# A nanobody against a MarR-type helix-turn-helix protein

The target was an HTH marR-type domain-containing protein from Lactobacillales.

Target sequence: MIMTNLQQNQEQIMTSLTDLFNKIDAYYKPQMEAEFSNISLSEIETIEFIAKTPYPNVTKLAHHLYMTRGAASKIAKKLLKKNLVESYQIPQNKKEIYFRLTKEGQEINDRHESLHQKFSEKDQVIFDELTDESVSNILKFLNKYNNHLDSAIRNNIEK

Starting nanobody, numbered sequentially along the chain: EVQLVESGGGLVQTGGSLRLSCTASGSTIKYADMGWYRQVPGTQYELVAGIMSGGNTYYEDSVKGRFTISRDNAKNTLYLQMNSLKPEDTGMYYCAGVFEGEPIESWGQGTQVTVSS

Folding the sequences together gives this model.
């Protein structure tokens, strides 16, 4: 079957993105596992979310992780059992449960941020030669694709 | 029991500055998520600025670039530096925080900020 130039560009872009993500995973995942042996990737991402989000609850967490409320709740429960997060309420709305990091959870987040900083410094050379135009075009494509997927993802998990 | 006491409110002209202070007792602010709220009577409380235990900050859009939240762990005191004040910033300002082991967010009694034209 003869592919058009447009189909060929789409295949090249998507193959390159797939290869990039596979390489990112292969390079960074073992370093994350060595640093955080008793904490899953989802749990670390949840700790980071709680560290950066005011009044984080299960609904916000589920949205952030692209999963159901039930799945997000299970992650939060594991972190509560590990004493890496704790829950609280505000006086104005006692029907909602929010999360905060414990001291131990904050120590995990600090180590995670330090590792990310080391990764970012290693990768700086790749970004140093990008022009403003190149950055704009890359972000435009990525934003369009993310927006295209948003309604499909929402339909699959919000119910 | 954690107690929060605000100070530093007052009357100021448009374009002026104030620094609010909130001193905590009963627990350390070092590991707490802290914030400042404001309320004009008859309205909802508005989170103006927050600082998470790890140092991440939050600012409401209307105050970005004018207000700065900070803390001094040695004095157990949270600050809100308010510059370029506008009449719209008038309200009662409350210090709030979530402290380690506390199931309910703690609130102070508030300090009045009035910005005249």
């Amino acid at each position: 079957m003869i592919m058009t130039n447009l189909q060929q560009n789409q295949e090249q872009i998507m193959t390159s993105l797939t290869d990039l993500f596979n390489k990112i995973d292969a390079y960074y995942k073992p370093q994350m596992e060595a640093e955080f042996s008793n904490i899953s990737l989802s749990e670390i991402e949840t700790i980071e979310f709680i560290a950066k989000t005011p009044y984080p609850n299960v609904t916000k967490l589920a949205h952030h992780l692209y999963m159901t409320r039930g799945a997000a709740s299970k992650i939060a429960k594991k972190l509560l059992k590990k004493n890496l997060v704790e829950s609280y309420q505000i006086p104005q709305n006692k029907k909602e449960i929010y999360f905060r990091l414990t001291k131990e959870g904050q120590e995990i987040n600090d180590r995670h941020e330090s590792l990310h900083q080391k990764f970012s410094e290693k990768d700086q050379v790749i970004f140093d030669e990008l022009t403003d135009e190149s950055v704009s075009n890359i972000l435009k494509f990525l934003n369009k694709y993310n927006n295209h997927l948003d309604s499909a993802i929402r339909n699959n998990i919000e119910k | 029991e954690v107690q929060l006491v605000e100070s530093g409110g007052g009357l100021v002209q448009t374009g002026g500055s104030l620094r609010l202070s909130c001193t905590a007792s009963g627990s350390t602010i070092k590991y707490a998520d802290m914030g400042w709220y404001r309320q004009v009577p008859g309205t909802q409380y508005e989170l103006v600025a927050g600082i998470m235990s790890g140092g991440n900050t939050y600012y409401e859009d209307s105050v970005k670039g004018r207000f700065t939240i900070s803390r001094d762990n040695a004095k157990n005191t949270l600050y809100l530096q308010m510059n370029s004040l506008k009449p719209e910033d008038t309200g009662m300002y409350y210090c709030a925080g979530v402290f380690e082991g506390e199931p309910i967010e703690s609130w102070g009694q508030g300090t009045q900020v009035t910005v005249s034209s």

All structures and binding outcomes here were predicted by a computer model, and none was measured.

## 1. E105->T

The binder's E105, in CDR3, hydrogen-bonded to target Y55, lay against Y55 and I90, and paired its backbone with that of Q89. The mutation E105->T was predicted to be severely damaging. The model could not place this candidate reliably. Threonine may have been too short to reach Y55.

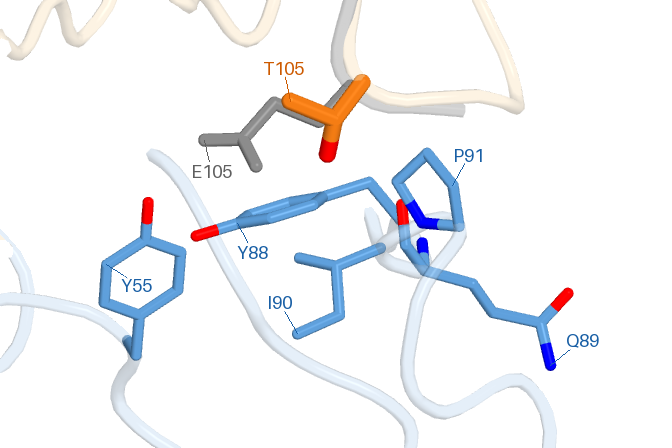
E105->T overlaid on the earlier pose, with the old side chain gray, the new one orange, and target Y55, Q89 and I90 blue. In every panel, a dashed line is a polar contact in that particular model; the discussion ignores those that don't recur across predictions.

## 2. P103->Q

P103->Q replaced a CDR3 proline whose backbone also hydrogen-bonded to that of target Q89. Predicted affinity decreased sharply, and no dependable binding geometry emerged. Proline restricts the backbone, so it may have held the loop in shape for pairing.

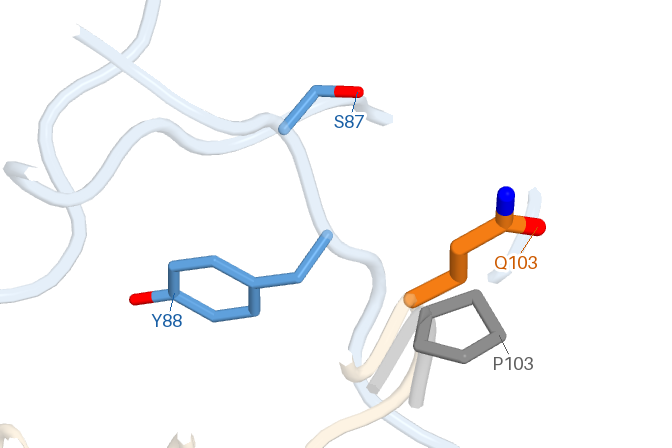
P103->Q beside target S87 and Y88.

## 3. A32->H

A32->H enlarged a CDR1 residue that only grazed target R100. The candidate came out far behind in the prediction. Its placement was uncertain, but the ring plausibly needed more room than the site offered.

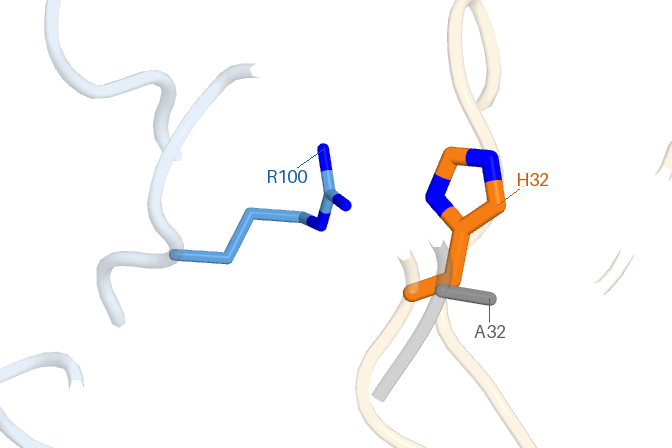
A32->H overlaid on the earlier pose, near target R100.

## 4. V98->D

In CDR3, V98 rested against target Y88 and R100. V98->D was predicted to destabilize the complex greatly, leaving no trustworthy structure. Despite the nearby arginine, burying a carboxylate probably cost more than any charge attraction returned.

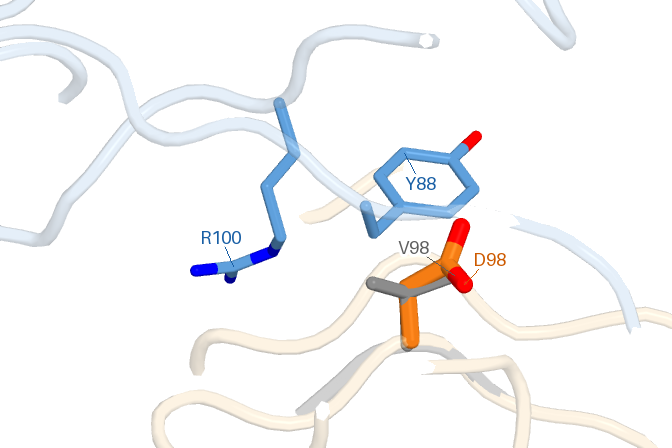
V98->D overlaid on the earlier pose, with target Y88 and R100.

## 5. D33->E and F99->Y

D33->E lengthened a CDR1 residue at the edge of target R100, while F99->Y added a hydroxyl to a CDR3 ring that skirted E86 and R100. By the model, this candidate was much less likely to bind. It had no reliable pose, and neither mutation could be blamed individually.

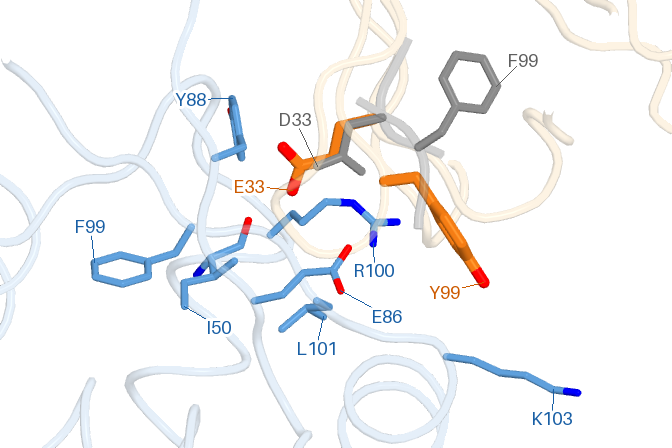
D33->E and F99->Y overlaid on the earlier pose, near target E86, Y88 and R100.

## 6. G54->Y

The backbone of G54, in CDR2, hydrogen-bonded to target Q106. With G54->Y, predicted affinity decreased. Tyrosine leaned on Q106 in place of that bond. Binder D33 gained a salt bridge to target R100, but binder V98 lost its bond to R100 and Y31 its contact with target K103. The ring probably shifted the fit more widely.

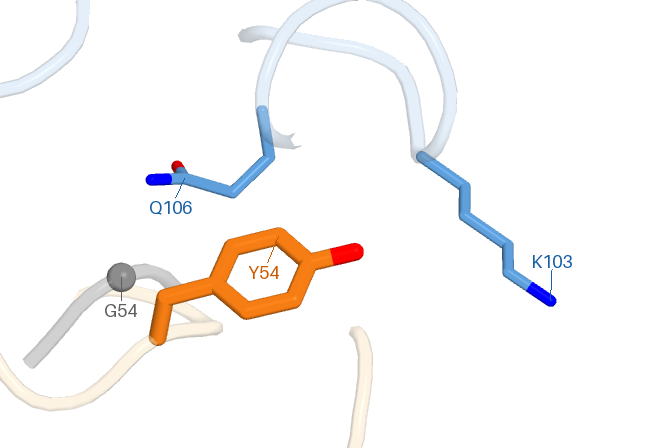
G54->Y with target K103 and Q106.

## 7. P103->H and E105->Y

P103->H and E105->Y changed both CDR3 residues paired with the backbone of target Q89, including the glutamate bonded to Y55. The combination was predicted to be highly damaging, and its contacts could not be assigned with confidence. The earlier single mutations suggested that either change could have contributed.

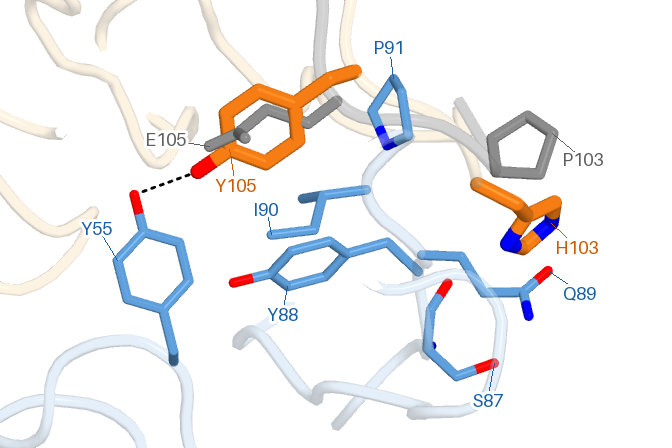
P103->H and E105->Y near target Y55, Y88, Q89 and I90.

## 8. A32->T

A32->T put a branched side chain where the CDR1 alanine had brushed target R100. This candidate came out behind in the prediction. Threonine still scarcely reached R100. Binder Y31 and E100 gained contacts, including an unfavorable approach of E100 to target E86, while CDR2 lost contacts with target A51 and P54. As with histidine, extra bulk seemed to disturb how the loops sat.

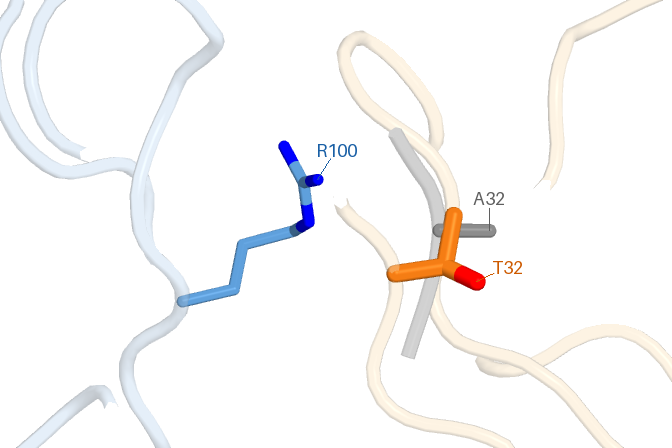
A32->T beside target R100.

## 9. G54->S and V98->P

G54->S altered the CDR2 glycine bonded to target Q106, and V98->P the CDR3 valine lying against Y88 and R100. Predicted affinity fell steeply, with no convincing docked arrangement. Both mutations restrict backbone geometry, and proline also removes an amide hydrogen, but their effects could not be separated.

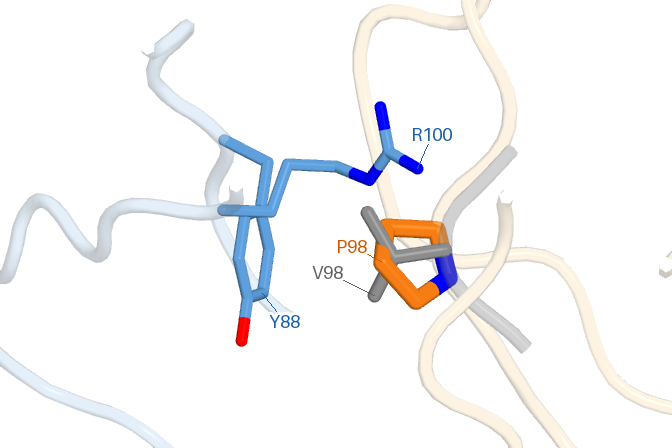
V98->P overlaid on the earlier pose, with target Y88 and R100.

## 10. F99->Y and G101->K

Within CDR3, F99->Y changed the ring bordering target E86 and R100, and G101->K replaced a glycine whose backbone bonded to E86. The pair was predicted to destabilize the complex strongly, and the model settled on no clear pose. Lysine might have complemented E86, but the turn may have required glycine, or the added hydroxyl may have interfered.

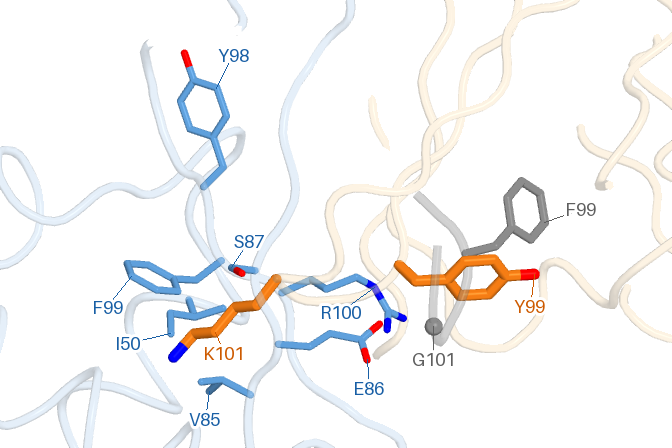
F99->Y and G101->K overlaid on the earlier pose, near target E86, S87 and R100.

## 11. N56->Y

N56, in CDR2, hydrogen-bonded to the backbone of target A51. With N56->Y, predicted affinity increased, and this candidate replaced the starting nanobody as the best design so far. Tyrosine lay against target K52, while the bond to A51 disappeared, as did that between binder V98 and target R100. An aromatic ring suits lysine's long hydrocarbon stem, and this packing probably outweighed those losses.

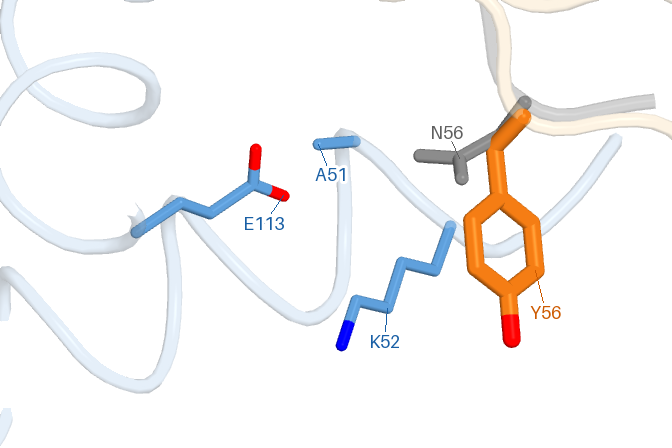
N56->Y with target A51, K52 and E113.

## 12. E102->V and I104->V

E102->V changed a CDR3 residue in glancing contact with target Y88, and I104->V shortened one resting on P91. The candidate came out ahead in the prediction, and both mutations joined Y56 in the best design so far. The valines kept the same contacts, while framework Y45 left target Q92, so the contacts did not explain the gain. Removing a charge from an acidic loop near target E86 may have helped, but neither mutation was tested alone.

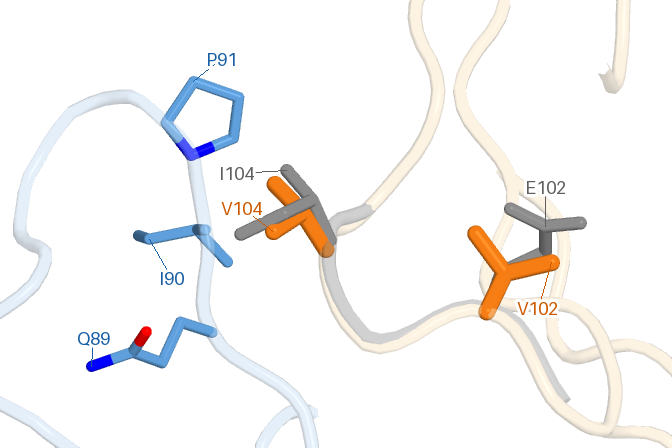
E102->V and I104->V with target Q89, I90 and P91.

## 13. M52->L

In the best design so far, M52 of CDR2 sat against target A51 and P54. M52->L was predicted to be tolerated, with essentially no change, and was not carried forward. Leucine contacted target K52 instead. Binder Y45 regained target Q92, while binder S53 lost its bond to Q106, and these changes may have cancelled out.

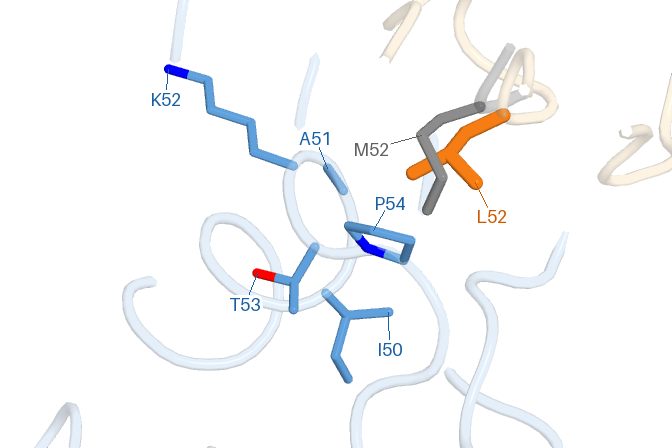
M52->L beside target A51, K52 and P54.

## 14. F99->T

F99->T removed the CDR3 ring that made only marginal contact with target E86 and R100. The model judged binding far less likely and gave no credible pose. Such light contacts could hardly explain the loss, so phenylalanine may instead have supported the loop's own structure.

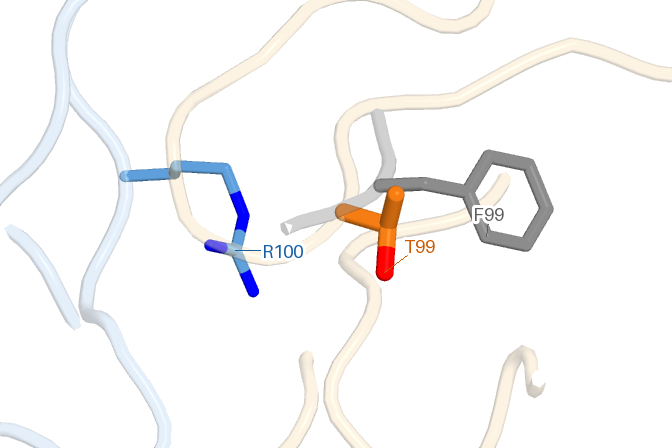
F99->T overlaid on the earlier pose, near target R100.

## 15. Y56->I and E105->M

Y56->I replaced the CDR2 ring on target K52, and E105->M the CDR3 glutamate that engaged Y55, Q89 and I90. Together they were predicted to be very damaging. Isoleucine still met K52, and methionine kept the Q89 backbone pairing while lying against Y55, Y88 and I90, but the hydrogen bond to Y55 was gone. Added packing, including some from the framework, apparently could not offset losing that bond, the aromatic ring, or both.

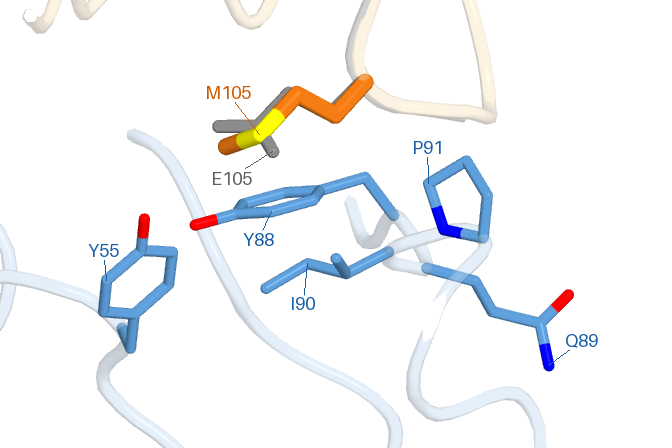
E105->M with target Y55, Y88, Q89 and I90.

## 16. E105->V

E105->V changed only the glutamate bonded to target Y55. The mutation was predicted to destabilize the complex. Valine retained the Q89 pairing and touched Y88 and I90, but no longer engaged Y55. That loss probably outweighed a new hydrogen bond from binder Y56 to target E113. The contacts did not show why similarly sized threonine had cost more in the starting nanobody.

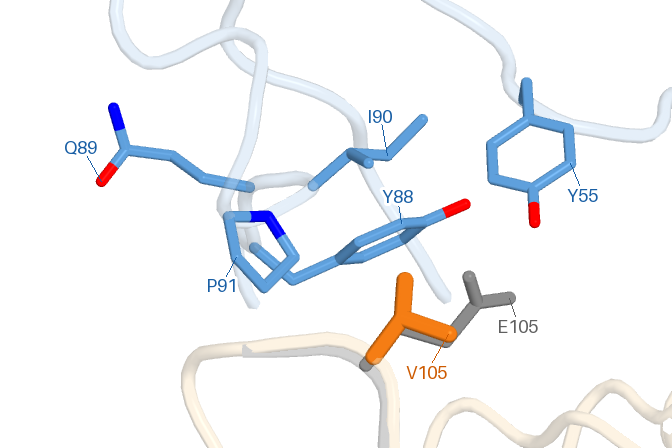
E105->V with target Y55, Y88, Q89 and I90.

## 17. E100->Q

E100, in CDR3, lay close to the like charges of target E86 and E104. E100->Q left predicted affinity about the same and was not kept. Glutamine removed the charge conflict, contacted target T102 and hydrogen-bonded to the backbone of K103. These seemingly favorable changes did not explain the flat result, though the original repulsion may have been weak.

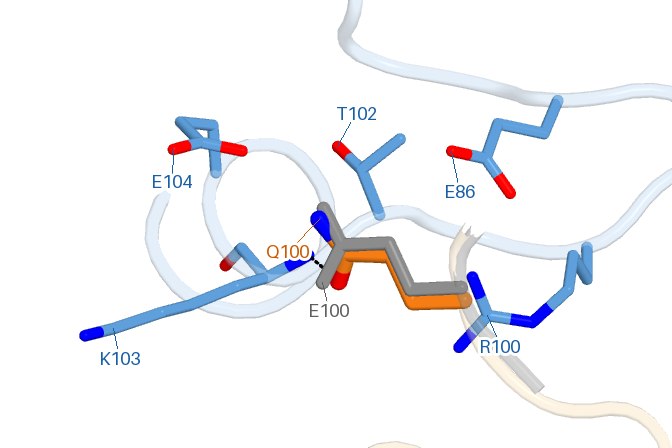
E100->Q among target E86, T102, K103 and E104.

## What the predictions favor

The best design overall carried N56->Y, E102->V and I104->V. It came out far ahead of the starting nanobody in the prediction, although its interface was modelled with only moderate confidence.

Its sequence: EVQLVESGGGLVQTGGSLRLSCTASGSTIKYADMGWYRQVPGTQYELVAGIMSGGYTYYEDSVKGRFTISRDNAKNTLYLQMNSLKPEDTGMYYCAGVFEGVPVESWGQGTQVTVSS

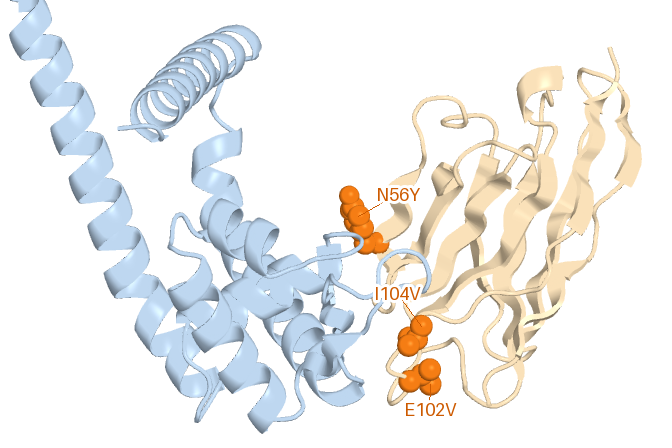
The whole final complex, with the target pale blue, the binder pale orange, and the side chains changed by N56->Y, E102->V and I104->V as orange spheres.

The predictions favor a CDR3 that pairs with the backbone of target Q89 through binder positions 103 and 105. Proline suits 103, and glutamate at 105 joins framework Y37 in hydrogen-bonding to target Y55. Nonpolar packing surrounds this pairing, with binder V98 against target Y88 and R100, and binder V104 and W107 against target P91. Valines at 102 and 104 are supported only as a pair.

In CDR2, the model favors tyrosine at 56 against target K52, accepts methionine or leucine at 52, and prefers glycine at 54 beside target Q106. Elsewhere in the binder, it favors keeping the small A32 and the aromatic F99, although both hardly touch the target, and accepts glutamate or glutamine at 100.

The predictions argue against added bulk at binder positions 32 and 54, a negative charge at 98, removal of the ring at 99 or the proline at 103, and trading the hydrogen bond at 105 for nonpolar contact alone.